# Editing a minibinder against an Fe2OG dioxygenase domain

The target is an Fe2OG dioxygenase domain-containing protein from Pseudomonadota, possibly represented here by a single domain. The binder is a 71-residue miniprotein.

Target sequence: MYLWDPLKDFIAYVLGKSSLYRFADPLGACSINVFVNGGKHGWHFDESEFTVTLMLQQPRHGGSFEYVPRIRGLPNERQIVANVLRGGRDHVLELPFKPGTLLIFGGSLTLHRVTVVTGSLKRLVPVLCYSEQTDQRNSDAVRTLFWGRAKPIRQQTAHD

Starting binder sequence: DIDAALLFFERGNLVIHLNVESHVFKSIWRKEGSGVRLLAFRQVQGRHKASPRLARRVRRLAERIARRALN

A model of the two together, with the target as the first chain:
Amino acid sequence: MYLWDPLKDFIAYVLGKSSLYRFADPLGACSINVFVNGGKHGWHFDESEFTVTLMLQQPRHGGSFEYVPRIRGLPNERQIVANVLRGGRDHVLELPFKPGTLLIFGGSLTLHRVTVVTGSLKRLVPVLCYSEQTDQRNSDAVRTLFWGRAKPIRQQTAHD
Amino acid sequence: DIDAALLFFERGNLVIHLNVESHVFKSIWRKEGSGVRLLAFRQVQGRHKASPRLARRVRRLAERIARRALN
């Protein structure tokens, strides 16, 4: 799926980009996020410019995808982030992310999280990462942290 | 520039959510022959109502996406 050029070309078309490139990391460019009971992913920005996710399995409760669009770089970014971390909801949007849903998401500029999963049904979300730059391999040594974000499997579990 | 695009099928229709700036638009599309038919289009989220110019731009983008996805 990740190596299938028609999907890459469709994603580029949706984003209005002339081209997208797969990451050079063969193991980190496609991963499955698995969340079990208690799992969550706190508020963050991604280092990759874009991600594509497919909802395969929704948990019984929680696991909502929440985001605050395109706040990175704004003059009031810090104030917005602080408010959101304190539980403020004024800028927070939620996506209707149910099984069969394809999400194309620009996570480098948009603050986002996955809320805590409860129940025995796992949240399963394959994640594919792309870049507008022609050669991420040229920057692998300089972007070791960026490479790490594209690890093949991310499992989020909260411990009681 | 699109911050998020979300696509899924519901009862045979393609549903698209597009987040542009601080606004989220929902559109619903049906395949008709080699083309697409718009069944619904509205802003579903945002602090303020989007300008008519932005709404038209998003509708056209959603149509282009629907044509590619359904054909």

The site centres on a target strand running from Gly100 to Gly106, which pairs with the binder's first strand through backbone hydrogen bonds. A target helix presents Phe10, Tyr13 and Val14 to the binder's helix. Elsewhere, target Tyr67, Pro69 and the stretch from Leu93 to Pro96 meet the binder's strands, while target Arg70 and Lys98 form salt bridges with binder Asp3 and Glu10.

Every structure and outcome described here is predicted, and none rests on measurement. Each candidate is compared with the parent sequence, meaning the best design up to that point.

## R47Y

Against the parent sequence, R47Y is predicted to leave binding essentially unchanged. Binder Arg47 lies in a loop and only grazes target Asp90 and His91. Tyrosine rests its ring against His91, and binder Ile65 gains contact with target Phe10. These additions bring no clear benefit, which suggests that the loop position is peripheral. The edit is not kept.

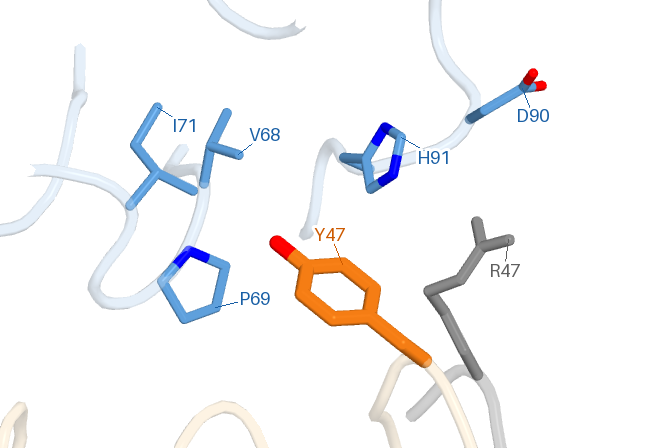
R47Y near target Asp90 and His91, with the old side chain in gray, the new one in orange and target residues in blue. These views use one predicted model apiece and draw its polar contacts as dashes; the text counts only contacts that most of the models share.

## A4L + E10K + R68L

For A4L + E10K + R68L, predicted binding is much lower. The candidate has no reliable placement on the target, so only the parent's contacts can guide an explanation.

Binder Ala4 sits at the fringe of target Leu103, Ile104 and Phe105, where a branched leucine might crowd the paired strands. E10K replaces the acidic partner of target Lys98 with a like charge. R68L shortens a side chain that lies against target Phe10 and Tyr13. Any of these could contribute, and all are discarded.

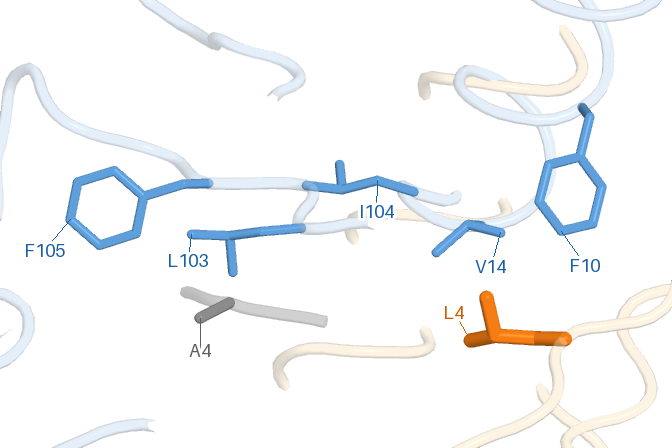
A4L, with the candidate laid onto the parent's pose, near target Leu103, Ile104 and Phe105.

## Q45R + I65V + R68Q

After Q45R + I65V + R68Q, modelled binding is reduced. Binder Gln45 touches target Leu93 and hydrogen-bonds to the backbone of Glu94. Arginine preserves the first interaction but loses the second. In the binder helix, Val65 reaches target Phe10 as well as Val14, and Gln68 still meets Phe10 and Tyr13.

The missing hydrogen bond is a plausible cost, although the smaller helix side chains could also fit less snugly. The parent stays.

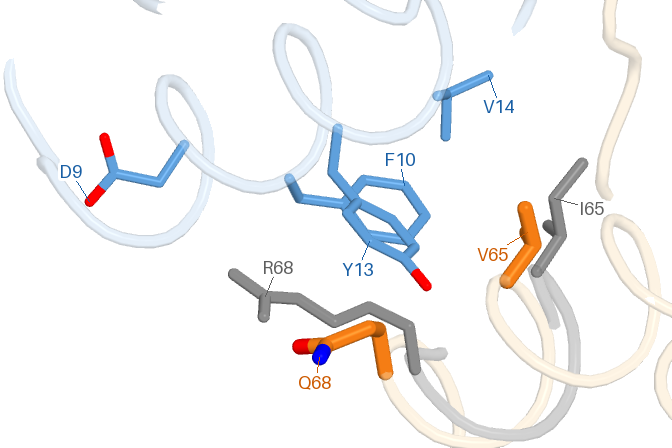
I65V and R68Q beside target Asp9, Phe10, Tyr13 and Val14.

## N19G + Q45I + R64W

Relative to the parent sequence, N19G + Q45I + R64W makes the predicted interaction weaker, and the bound arrangement becomes uncertain. Glycine removes the side chain with which binder Asn19 meets target Tyr67 and Pro69. Isoleucine at position 45 has no polar group to offer the backbone of target Glu94. Tryptophan puts a rigid double ring where flexible binder Arg64 lies against target Tyr13. Their effects cannot be separated, and none is retained.

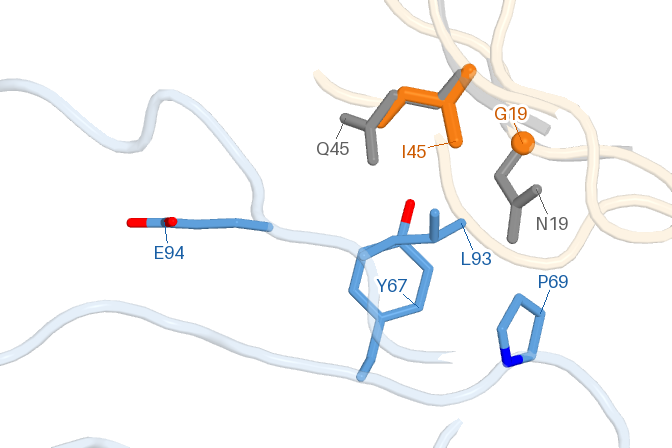
Q45I and N19G, with the candidate laid onto the parent's pose, near target Tyr67, Pro69, Leu93 and Glu94.

## A5G

With A5G applied, binding is expected to be reduced, and the model no longer settles on a dependable complex. Binder Ala5 forms a backbone hydrogen bond with target Ile104. Glycine has the atoms needed for that bond, but its backbone is far more flexible. A likely explanation is that the strand becomes harder to hold in its pairing conformation. Thus a side chain can matter even where the interaction runs through the backbone. Ala5 stays.

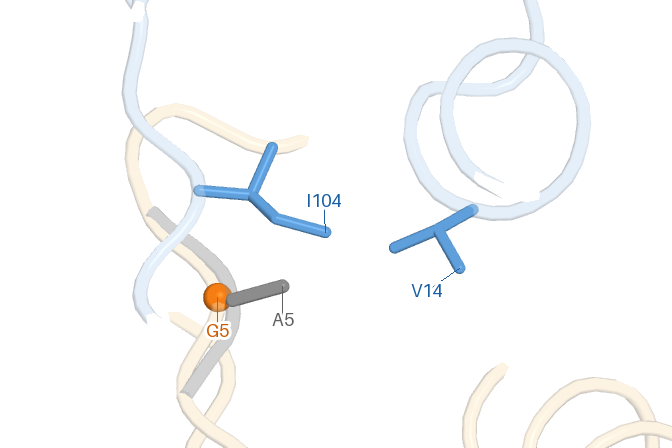
A5G beside target Val14 and Ile104.

## F8Y

If F8Y is introduced, the prediction for binding is a large improvement. Binder Phe8, on the first strand, rests against target Lys98 and Thr101, and tyrosine keeps the same partners.

The only chemical addition is a hydroxyl group. It may suit a ring whose edge lies among polar groups and water, but no new hydrogen bond is evident, and the contacts do not explain the size of the gain. This candidate becomes the parent sequence.

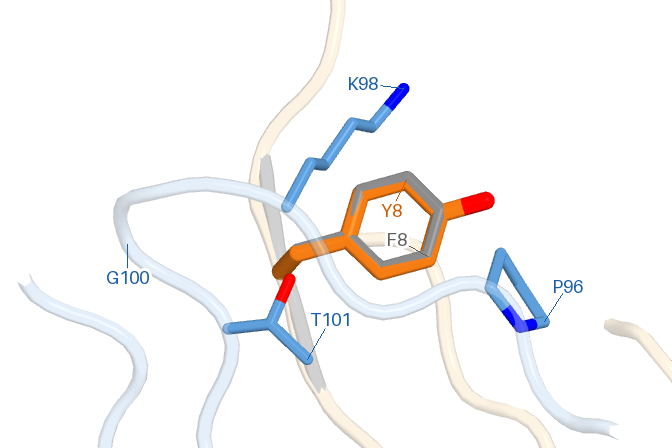
F8Y among target Pro96, Lys98, Gly100 and Thr101.

## L6A + N19T + E63L

Against the parent sequence, L6A + N19T + E63L is predicted to give a better binder. Binder Leu6 touches target Leu95, Pro96, Thr101 and Leu103, whereas alanine retains only Leu95. Thr19 preserves the hydrogen bond that Asn19 makes to target Tyr67 in this parent, and adds contact with Pro69. Position 63, in the helix, has no persistent target partner before or after.

Other binder residues adjust. Tyr8 reaches target Pro96, Val24 reaches Leu93, and Arg47 trades a hydrogen bond to the backbone of Asp90 for simple contact with that residue. The smaller residue at position 6 may let its neighbours settle closer, and threonine generally favors strands, but no single edit can claim the gain. All three are carried forward.

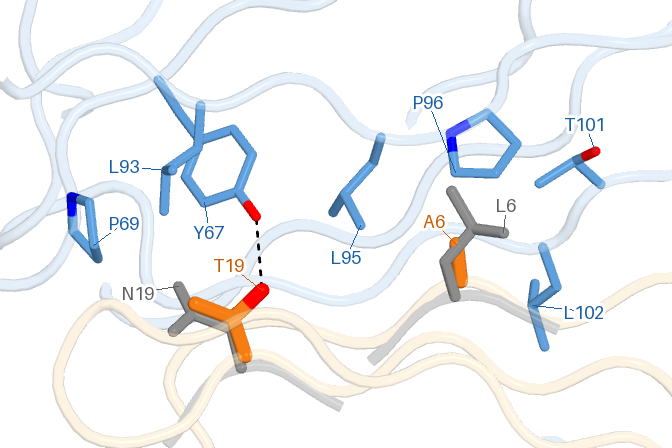
L6A and N19T with target Tyr67, Pro69, Leu95, Pro96 and Thr101.

## A4E + R64F + A69P

For A4E + R64F + A69P, computed binding is far lower. Binder Ala4 now touches target Tyr67 and Phe105. Glutamate adds Leu103, but brings a charge into largely nonpolar surroundings. Phe64 remains against target Tyr13 and gains a hydrogen bond to it through the binder backbone.

Proline at position 69 loses alanine's contact with target Phe10, and binder Ile65 also loses Phe10. Because proline cannot donate a helical backbone hydrogen bond, it may distort the end of the helix. Either this or the poorly hydrated charge could be costly. The edits are dropped.

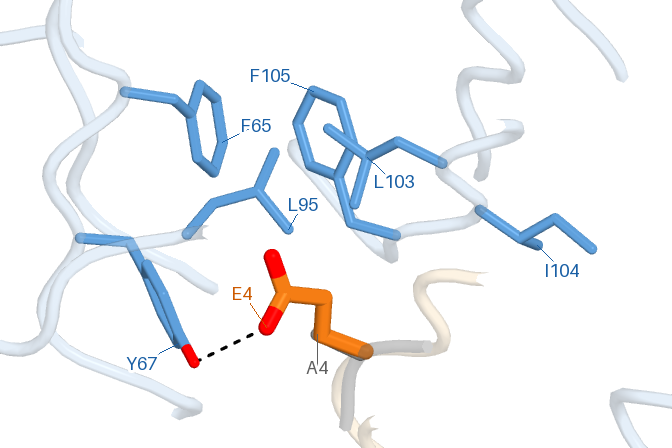
A4E among target Tyr67, Leu95, Leu103 and Phe105.

## A4Y + S22V + R68W

After A4Y + S22V + R68W, predicted binding is sharply reduced, with no trustworthy bound structure. Tyrosine needs much more room than binder Ala4 occupies against target Tyr67 and Phe105. Tryptophan may likewise be difficult to fit where binder Arg68 meets target Phe10 and Tyr13. Binder Ser22 is a loop residue only marginally near target Pro69 and Leu93, so valine might act through loop shape. Crowding is a reasonable but unproven explanation, and the parent is unchanged.

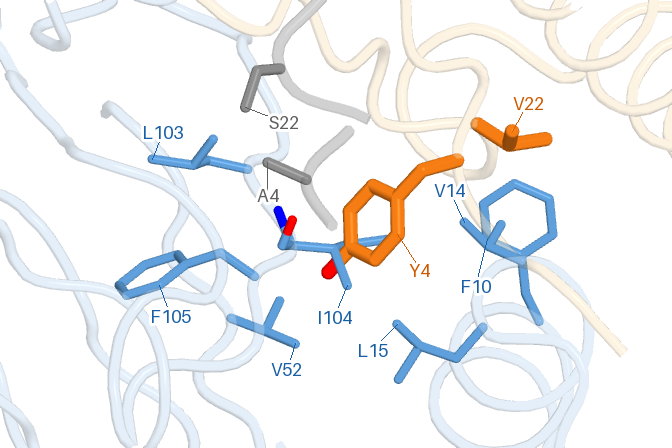
A4Y and S22V, with the candidate laid onto the parent's pose, shown with target Phe10, Val14, Leu103 and Phe105.

## A4P

Relative to the parent sequence, A4P makes the modelled interaction neither stronger nor weaker. Proline keeps alanine's contacts with target Tyr67 and Phe105 and extends to Leu95 and Leu103. Binder Asp3 gains hydrogen bonds to the target's Gly106 backbone and Thr110, while losing contact with Pro69.

Position 4 evidently accepts a compact nonpolar ring. Leucine, glutamate and tyrosine each appeared here in much poorer candidates, consistent with limited space, although each came with other edits. Ala4 is retained.

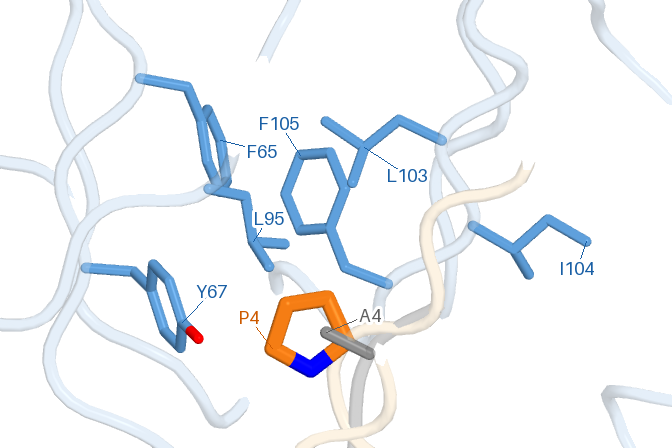
A4P among target Tyr67, Leu95, Leu103 and Phe105.

## D3T + Y8W + R68Y

With D3T + Y8W + R68Y applied, binding is expected to be roughly maintained. Thr3 gives up the salt bridge from binder Asp3 to target Arg70. It still touches Pro69 and Arg70, however, and adds contact with Thr110 and a backbone hydrogen bond to Gly106. Trp8 keeps tyrosine's partners, target Pro96, Lys98 and Thr101. Tyr68 covers target Asp9 as well as Phe10 and Tyr13.

Binder Arg64 gains a hydrogen bond to target Tyr13, while binder Ala4 and His17 lose target Tyr67 and Leu95, respectively. Gains and losses may cancel. In this combination, at least, the salt bridge is dispensable and position 68 tolerates an aromatic ring. The parent remains in place.

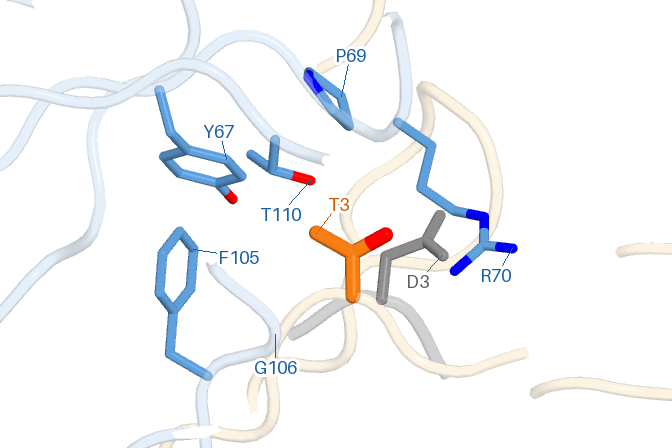
D3T near target Pro69, Arg70, Gly106 and Thr110.

## D1M

If D1M is introduced, the prediction is no appreciable change in binding. Binder Asp1 only brushes target Arg70, whereas methionine lies against it. A chain terminus is usually mobile and exposed, which may be why the added contact is worth little. The edit is not adopted.

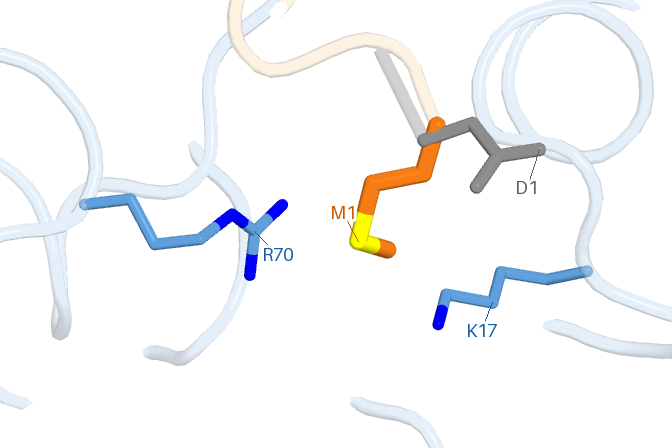
D1M near target Lys17 and Arg70.

## W29L + R57E + L61N

Against the parent sequence, W29L + R57E + L61N is predicted to yield a better binder. None of these positions has a lasting target contact, before or after. Position 29 lies in the binder's third strand, and positions 57 and 61 lie in its helix.

The interface nevertheless changes. Binder Arg64 gains hydrogen bonds to the backbone of target Tyr13 and Val14, while binder Ala4 loses contact with target Tyr67. Arginine is well suited to carbonyl groups exposed at the end of a helix. The edits may reposition the binder helix enough to allow this, but their individual roles are unknown. All three enter the parent sequence.

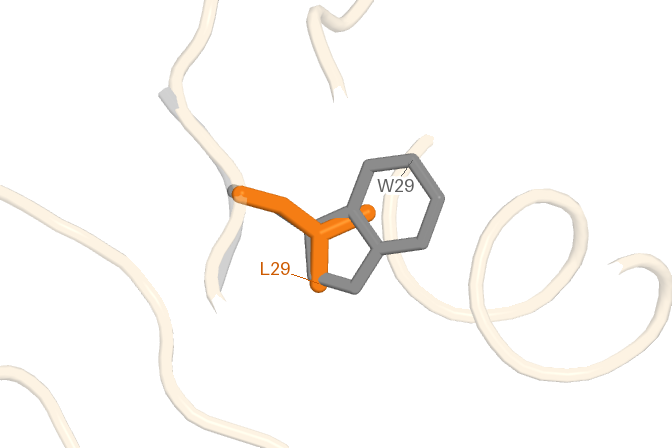
W29L, with no target residue close enough to be drawn.

## Y8F + T19V + S22N

For Y8F + T19V + S22N, predicted binding is lower. Phe8 keeps the contacts with target Pro96, Lys98 and Thr101, but reverses the edit that helped on its own earlier. Valine resembles binder Thr19 in shape and touches target Leu95 in addition to Tyr67 and Pro69, yet it cannot hydrogen-bond to Tyr67. Asn22, like serine, stays at the margin of target Pro69 and Leu93.

The removal of the hydroxyl groups at positions 8 and 19 is the likeliest cause, though their shares are unresolved. The edits are set aside.

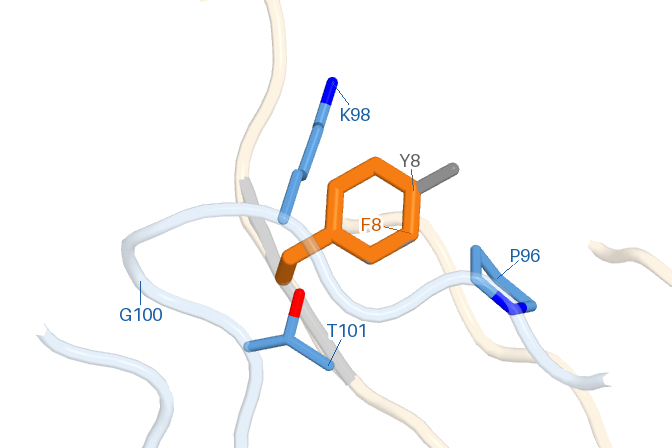
Y8F beside target Pro96, Lys98, Gly100 and Thr101.

## D3L

After D3L, computed binding is reduced. Leucine preserves the contacts of binder Asp3 with target Pro69 and Arg70, and the backbone hydrogen bond to Gly106, but it forfeits the salt bridge. Binder Arg64 also loses its hydrogen bonds to the backbone of target Tyr13 and Val14.

Threonine was tolerated at position 3 alongside other edits, so charge may not be the whole explanation. A small polar side chain probably suits the neighbourhood of Arg70 better than a larger hydrophobic one. Asp3 stays.

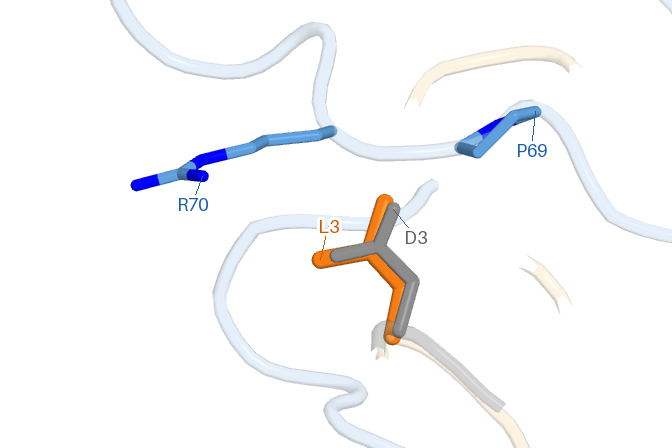
D3L beside target Pro69 and Arg70.

## A6S

Relative to the parent sequence, A6S leaves the predicted interaction about as strong as before. Binder Ala6 touches target Leu95 and Pro96 in this parent. Serine keeps Leu95 and hydrogen-bonds to the backbone of Pro96. The new bond may simply repay the cost of taking a hydroxyl group out of water. Alanine is kept.

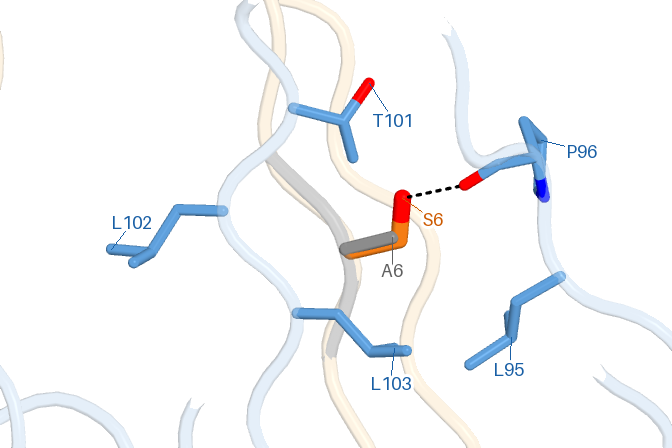
A6S near target Leu95, Pro96, Thr101 and Leu103.

## A6S + Y8F + I65V

With A6S + Y8F + I65V applied, binding is expected to be greatly reduced, and the binder's placement becomes unreliable. A6S, beside target Leu95 and Pro96, was neutral alone. Y8F removes the favored hydroxyl near target Pro96, Lys98 and Thr101, while I65V shortens a side chain that meets target Phe10 and Val14.

Each edit is conservative, but weakening the strand and helix contacts together may be more than the interface can absorb. None is carried forward.

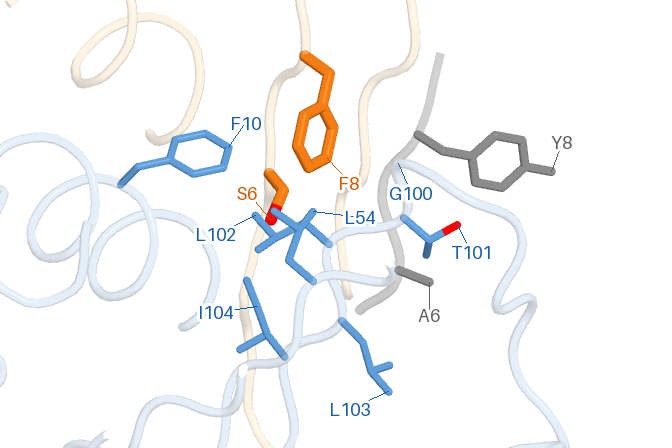
Y8F and A6S, with the candidate laid onto the parent's pose, near target Gly100, Thr101, Leu102 and Leu103.

## What this target wants from a binder

The best design combines F8Y, L6A + N19T + E63L and W29L + R57E + L61N. It is predicted to bind far better than the starting design, and its interface is modelled with confidence.

Final binder sequence: DIDAAALYFERGNLVIHLTVESHVFKSILRKEGSGVRLLAFRQVQGRHKASPRLAREVRRNALRIARRALN

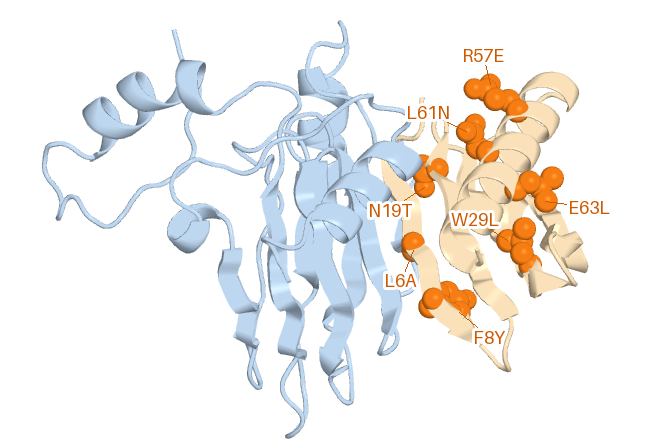
The whole final complex, with the target in pale blue, the binder in pale orange and side chains that differ from the start as orange spheres.

The predictions favor a well-ordered first strand, with binder positions 3, 5 and 7 bonded through the backbone to target Gly106, Ile104 and Leu102. Along it, they favor a small polar residue at position 3, a compact one at 4, alanine over glycine at 5, and alanine or serine at 6. The clearest preference is tyrosine over phenylalanine at position 8, against target Pro96, Lys98 and Thr101.

Around this strand, the best design uses Glu10 to pair with target Lys98, Thr19 to hydrogen-bond to Tyr67, and Gln45 to reach the Glu94 backbone. Its helix covers target Phe10, Tyr13 and Val14 with Ile65, Arg68 and Ala69, while Arg64 engages the target backbone. These choices rest mostly on combined edits, which also suggest that residues away from the interface can matter.

The predictions argue against glycine at position 5 and leucine at position 3. Less directly, they discourage bulk or charge at position 4, lysine at 10, valine at 65, proline at 69, and side chains unable to hydrogen-bond at 19 and 45. Extra contact at peripheral positions 1 and 47 brings no predicted gain.